Designing a minibinder against a SUKH-3 immunity protein

The target is the SUKH-3 immunity protein from Thermomonospora echinospora: MCSTRPKAVPLMPGRSPQDRERRVSLHGVDPCEEYLCELRSPLRTLGCPAELVRPEPGALVLRVSYPDRPLDSEDVVCAWTEGEWWFTWIGGHIIGPAEDLGGVAIAIYRTLRDGQVPS

The starting design is a 68-residue minibinder: QLFFIPAEELGEAEESILRRLRRFRRRNRNQPRGSPSYQRRARLLAQYQYNRYGVPESVVIYYYYKYA

In silico complex, binder last:
């Protein structure tokens, strides 16, 4: 049932805690892509359809339609900030922590509804 | 910008602020409150509370620094 102590953990080649906490782009799925993908469901529930779009190489955004204005949209990205993944608007303005998908979806919905997306 | 929060959302917003304040203190228990990193993290969380509930940032920051 309970496992013994994990295998010995030798020195890691990492140089700083920030390097250790960044996404591992060389070996696996981009955490930003996963977070953005998962944000679609709660946004859709709130009336804000969203799709993943790659407008440029290396740039992944979630394009979120305004409620009741499907031809208008705003782009959301996911970025590593202060030791955590956060969603932000395309200009870097903070939305909320990626771990709280439901709350972030509400924040996005309110911001779009109220026309408050920062430029 | 709205100058008030609906009454039912105000209680939920306060509970959310207090819950996240406890989590923030736990995660940052080894960080000096005057450090730039601590202050940046507190402002990020305050921005989120504004985005989610419409609570003014100054109110959330006051809670985070005075009563944490």
């Amino acid at each position: 049932m309970c496992s013994t102590r994990p295998k010995a953990v030798p020195l890691m080649p990492g140089r700083s805690p920030q390097d250790r906490e960044r996404r591992v782009s060389l070996h696996g799925v981009d955490p930003c892509e996963e977070y953005l993908c998962e944000l679609r469901s709660p946004l859709r529930t709130l009336g804000c359809p969203a799709e993943l779009v790659r407008p440029e190489p290396g740039a992944l955004v979630l394009r979120v339609s305004y409620p009741d204005r499907p031809l208008d949209s705003e782009d959301v990205v996911c970025a590593w900030t202060e030791g955590e993944w956060w969603f932000t608007w395309i200009g870097g303005h903070i939305i909320g922590p990626a771990e709280d998908l439901g709350g972030v979806a509400i924040a996005i919905y309110r911001t779009l509804r109220d026309g408050q997306v920062p430029s | 910008q709205l100058f008030f929060i609906p009454a039912e959302e105000l209680g939920e917003a306060e509970e959310s602020i207090l819950r996240r304040l406890r989590r923030f203190r736990r995660r940052n228990r080894n960080q000096p409150r005057g450090s730039p990193s601590y202050q940046r993290r507190a402002r990020l969380l305050a921005q989120y509370q504004y985005n989610r509930y419409g609570v003014p940032e100054s109110v959330v920051i006051y809670y985070y620094y005075k009563y944490a």

The target's site combines acidic residues (E82, E84, E99, D100), a largely nonpolar patch (W86, I94 to P97) and a helical stretch from G103 to R110. The binder faces it with its first two helices. Every mutation is in the binder, and every residue numbered above 68 is the target's.

All structures and binding effects here come from prediction, not from laboratory measurement. Each round mutates the incumbent, the best design so far, and is compared with it.

Q: What do R20→Y, L44→F, Y48→H and Y53→E do together?

A: They are predicted to destabilize the complex severely, leaving no reliable binding mode. In the incumbent, R20 forms a salt bridge with D100, L44 rests on E82, W86 and I94, Y48 covers G96, P97, G103 and V104, and Y53's backbone hydrogen-bonds to R110. No single mutation can be blamed.

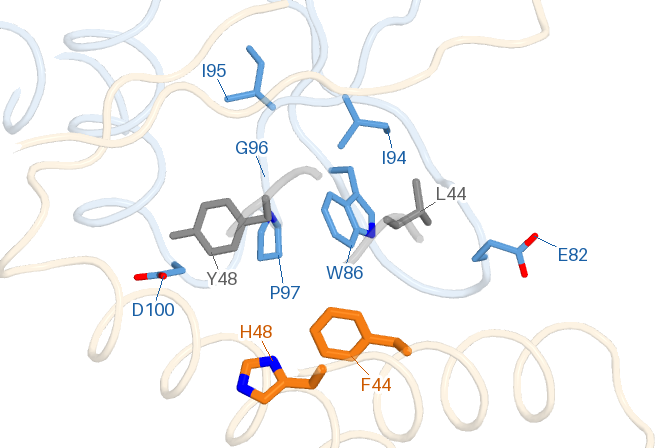
Y48→H and L44→F overlaid on the incumbent's pose near W86, I94 and D100, with old side chains gray, new ones orange and target residues blue. In every panel, a dashed line is a polar contact in that particular model; only those that persist from model to model count as bonds in the text.

Q: How about R27→G, R41→N, Q47→M and R52→M?

A: Predicted affinity is far lower, and the binder's placement becomes uncertain. R27 and R41 pair with E84 and E82 in the incumbent, while Q47 lies against I94 and R52 against G103. Removing three arginines beside an acidic surface plausibly costs attraction.

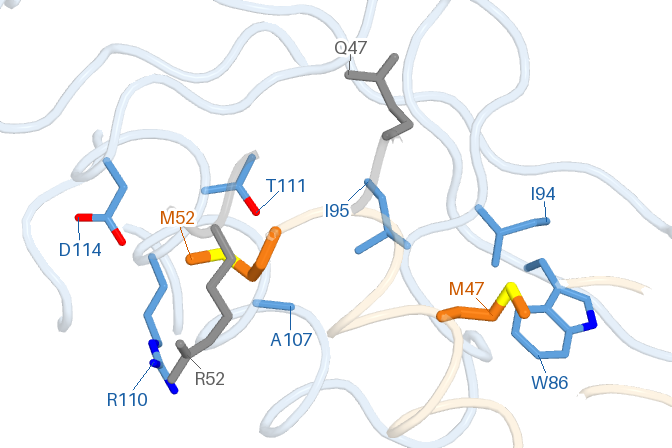
R52→M and Q47→M near target I94, A107 and R110.

Q: What happens with Y48→F alone?

A: It is predicted to destabilize the complex greatly, with no trustworthy pose. Phenylalanine keeps the ring of this second-helix tyrosine but lacks the hydroxyl that hydrogen-bonds to D100. That bond probably helps hold the ring in place.

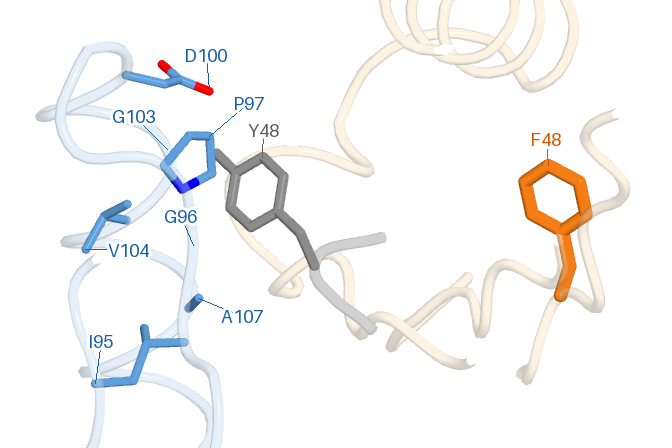
Y48→F overlaid on the incumbent's pose near target P97, D100 and V104.

Q: And R41→K with L44→M, both in the second helix?

A: Predicted affinity is higher, and this becomes the incumbent. K41 still leans on E82, though without arginine's salt bridge. M44 keeps W86 and I94 and trades E82 for T81. Flexible methionine may fit this patch better than branched leucine, but the two mutations are not tested separately.

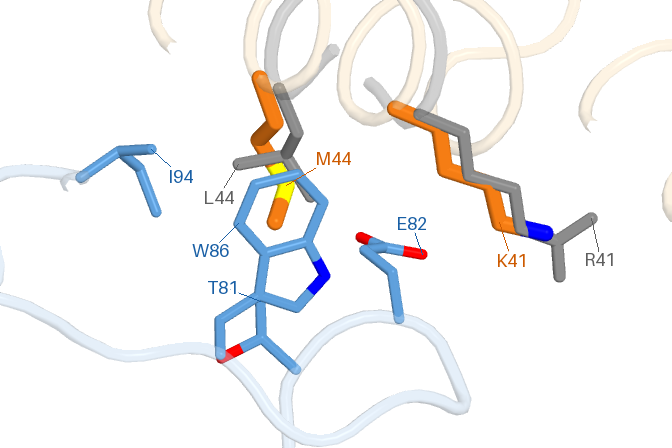
L44→M and R41→K beside target T81, E82, W86 and I94.

Q: What follows from P6→S, R20→Q, V59→T and A68→V?

A: The set is predicted to stabilize the complex, and all four carry forward. Only position 20, in the first helix, contacts the target: arginine bridges to E99 and D100, whereas glutamine just grazes D100. Meanwhile Y48 gains packing against D100, and R27 loses its bridge to E84. The shift around Y48 may help, but the cause is unresolved.

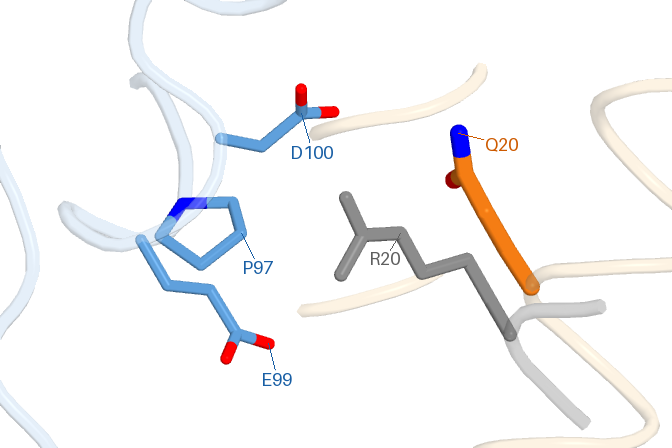
R20→Q near target P97, E99 and D100.

Q: How do R27→W, N51→H, R52→Q and Y53→H fare?

A: Predicted affinity is lower. W27 gives up a salt bridge, by now with E99, to lie against E82, E84 and W86. H51 loses asparagine's hydrogen bonds to the I94 and I95 backbone, Q52 loses a salt bridge to D100, and position 53 still only brushes R110. The new packing apparently cannot repay the lost polar contacts.

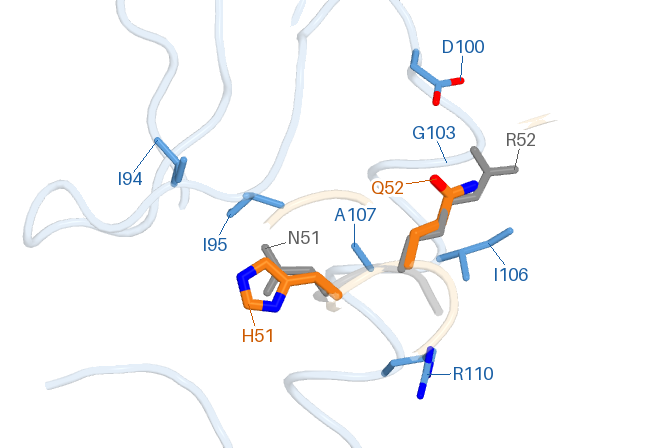
R52→Q and N51→H near target I94, I95, D100 and R110.

Q: What about Y48→H with R52→W?

A: The pair is predicted to destabilize the complex sharply, and no dependable pose emerges. Both original residues engage D100. Histidine is shorter than tyrosine and tryptophan is uncharged, so both interactions are probably lost.

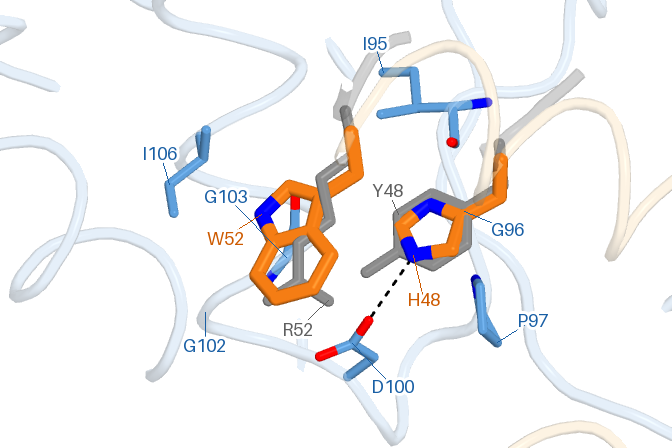
Y48→H and R52→W near target P97, D100 and G103.

Q: Where do R23→S, R40→L, Y48→F and N51→Q lead?

A: To much lower predicted affinity, with the docking unresolved. The incumbent uses R23 to pair with E99, R40 to pair with E82, and N51 to bond to the target's backbone. Y48→F is highly damaging alone, so this says little about the other three.

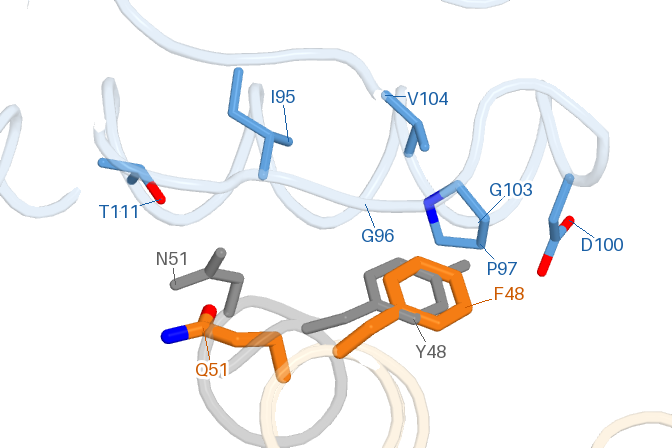
Y48→F and N51→Q near target I95, D100 and V104.

Q: What does L45→N do in the second helix?

A: It is predicted to destabilize the complex. Leucine hardly reaches W86, while asparagine packs against it and R27 regains E84, so the contacts do not explain the loss. Asparagine's weaker preference for helices might.

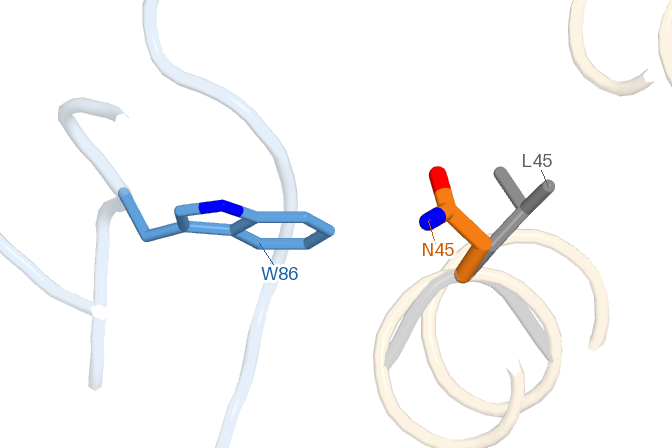
L45→N beside target W86.

Q: And A42→L, in the same helix?

A: Predicted affinity rises, making this the new incumbent. Neither residue has a lasting contact with the target, so any benefit is presumably indirect, perhaps through better packing within the binder.

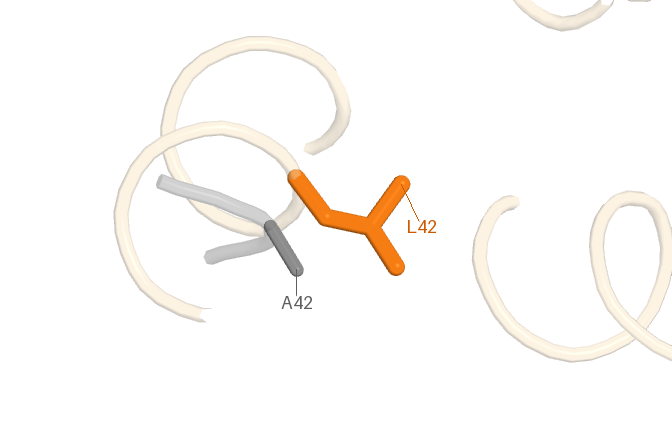
A42→L, with no target residue close enough to show.

Q: What comes of F3→E, R40→K, M44→Y and Y48→M?

A: Predicted affinity falls steeply, and the binder finds no convincing position. F3 only skims R110, but R40 pairs with E82 and M44 covers the W86 patch. Methionine at 48 cannot replace tyrosine's hydrogen bonds to D100 and, in this incumbent, the V104 backbone, which may be reason enough.

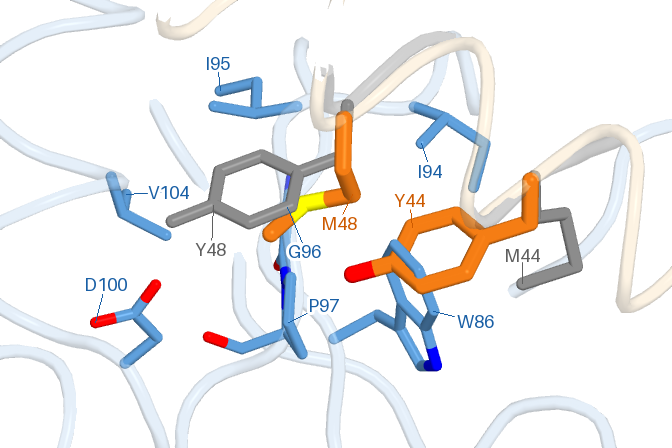
Y48→M and M44→Y overlaid on the incumbent's pose near target W86, I94 and D100.

Q: How about F3→Y, Q20→E, R23→L and L45→M?

A: They are predicted to destabilize the complex heavily. Y3 gains packing on R110, and position 45 stays at the fringe of W86. However, E20 puts a negative charge near D100, L23 abandons E99, and R27 loses its E99 bridge too. A poorer charge match along the first helix is the likely cause.

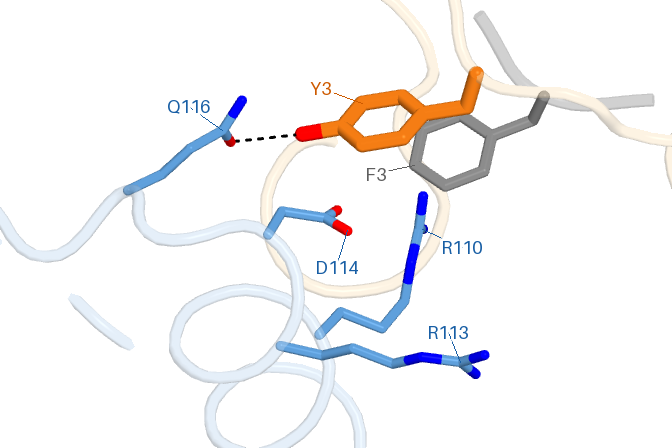
F3→Y near target R110, R113 and D114.

Q: Do A7→P and F24→L matter?

A: Predicted affinity is about the same, so the incumbent stays. Both first-helix positions lie off the interface, and a new hydrogen bond from Q20 to D100 brings no clear gain.

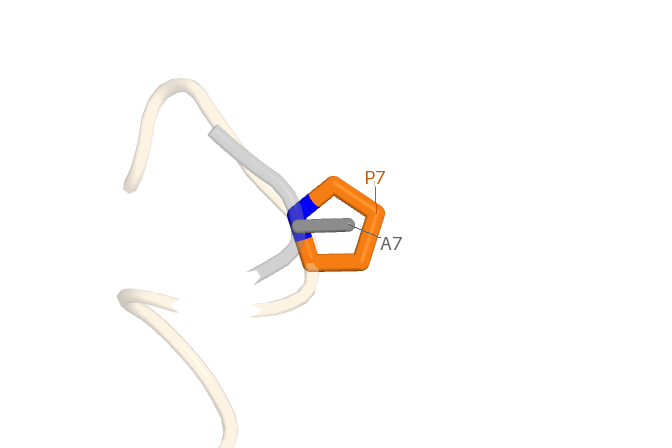
A7→P, with no target residue in range.

Q: What about Y53→F and K66→R?

A: The predicted stability of the complex is essentially unchanged, and neither is kept. Either ring at 53 only grazes R110, and position 66, in the third helix, makes no steady target contact. Q20 gains a bond to D100 while N51 slips off A107. Unlike Y48, Y53 seems not to need its hydroxyl.

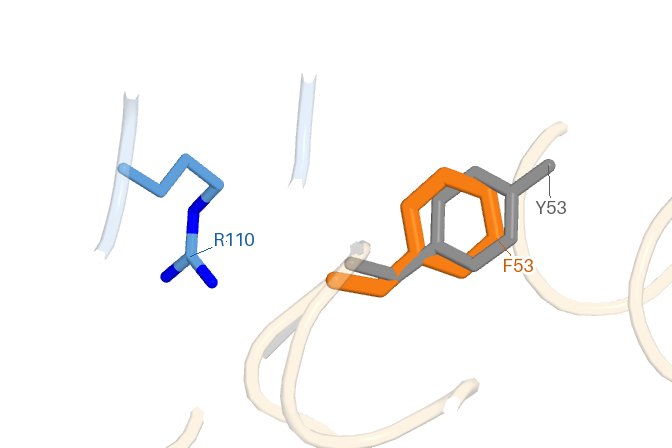
Y53→F beside target R110.

Q: What happens with R52→N alone?

A: Predicted affinity is far lower, with no credible pose. Arginine here bridges to D100, packs along G103 and I106, and bonds to R110 through its backbone. Asparagine lacks both its charge and its reach. The earlier Q52 variant kept a pose without the charge, suggesting that length and shape also count.

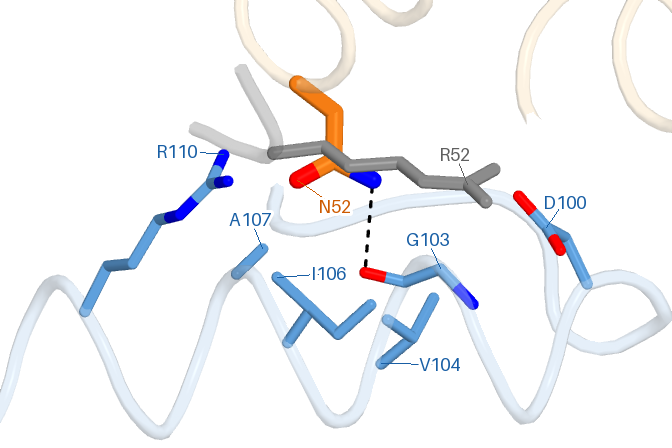
R52→N near target D100, G103, I106 and R110.

Q: And F3→P, in the N-terminal loop?

A: Predicted affinity holds roughly level, and the incumbent remains. Proline drops phenylalanine's faint contact with R110, which seems to contribute little.

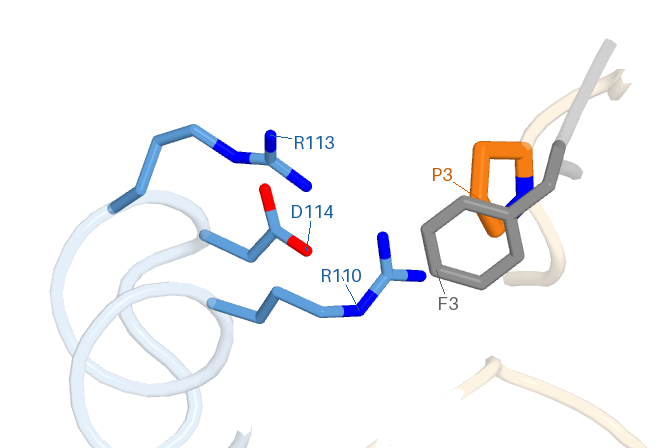
F3→P near target R110, R113 and D114.

Q: What if F3→P comes with E8→A, R29→P and G34→D?

A: The combination is predicted to destabilize the complex. F3→P alone is neutral, which points toward the additions, yet none steadily touches the target. Replacing the loop residues R29 and G34 might strain the turn between the first two helices.

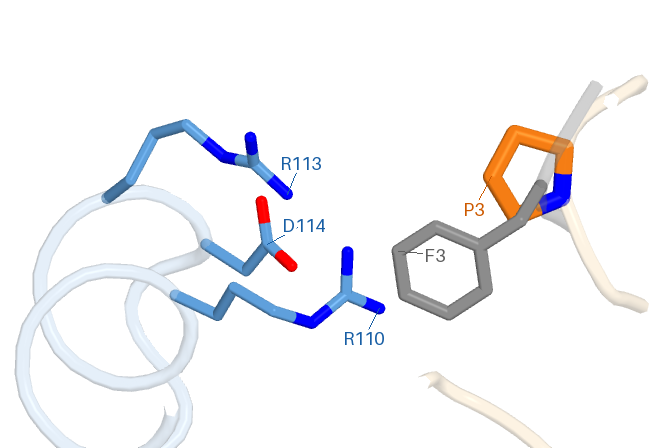
F3→P, one of this round's mutations, near target R110, R113 and D114.

Q: What does E15→A do?

A: It leaves predicted affinity much as it was and is not adopted. This first-helix position has no persistent target contact with either side chain.

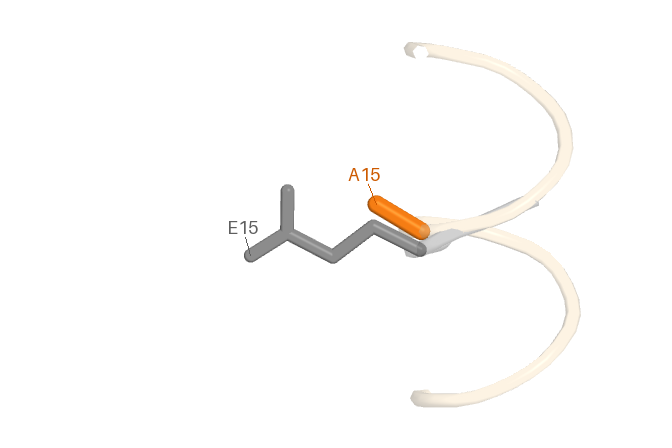
E15→A, with no target residue near enough to draw.

The best design carries P6→S, R20→Q, R41→K, A42→L, L44→M, V59→T and A68→V. Its interface is confidently modelled, and its predicted affinity is far higher than at the start.

Its sequence is: QLFFISAEELGEAEESILRQLRRFRRRNRNQPRGSPSYQRKLRMLAQYQYNRYGVPESTVIYYYYKYV

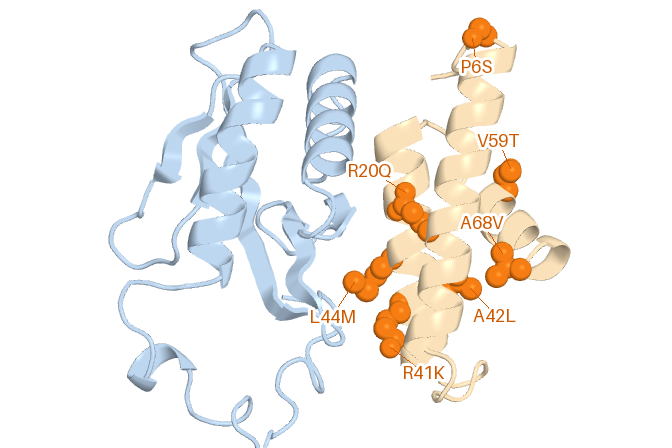
The final complex, with the target pale blue, the binder pale orange and side chains changed from the start as orange spheres.

The predictions favor a binder anchored by its second helix. The strongest evidence is for tyrosine at 48, covering G96, P97, G103 and V104 while bonding to D100, and arginine at 52, spanning D100 to I106. Less directly, they favor a flexible hydrophobic residue at 44 over W86 and I94, glutamine at 47 against I94, and asparagine at 51 bonding to the I94 and I95 backbone. Around these, positive side chains suit the target's acids: R23 and R27 face E99, while R40 and K41 join S37 at E82.

The predictions argue against removing Y48's hydroxyl, shortening R52 or putting asparagine at 45, and probably against placing an acid near D100 or stripping the arginines facing E99. Positions off the interface also deserve attention, since leucine at 42 raises predicted affinity without steadily touching the target.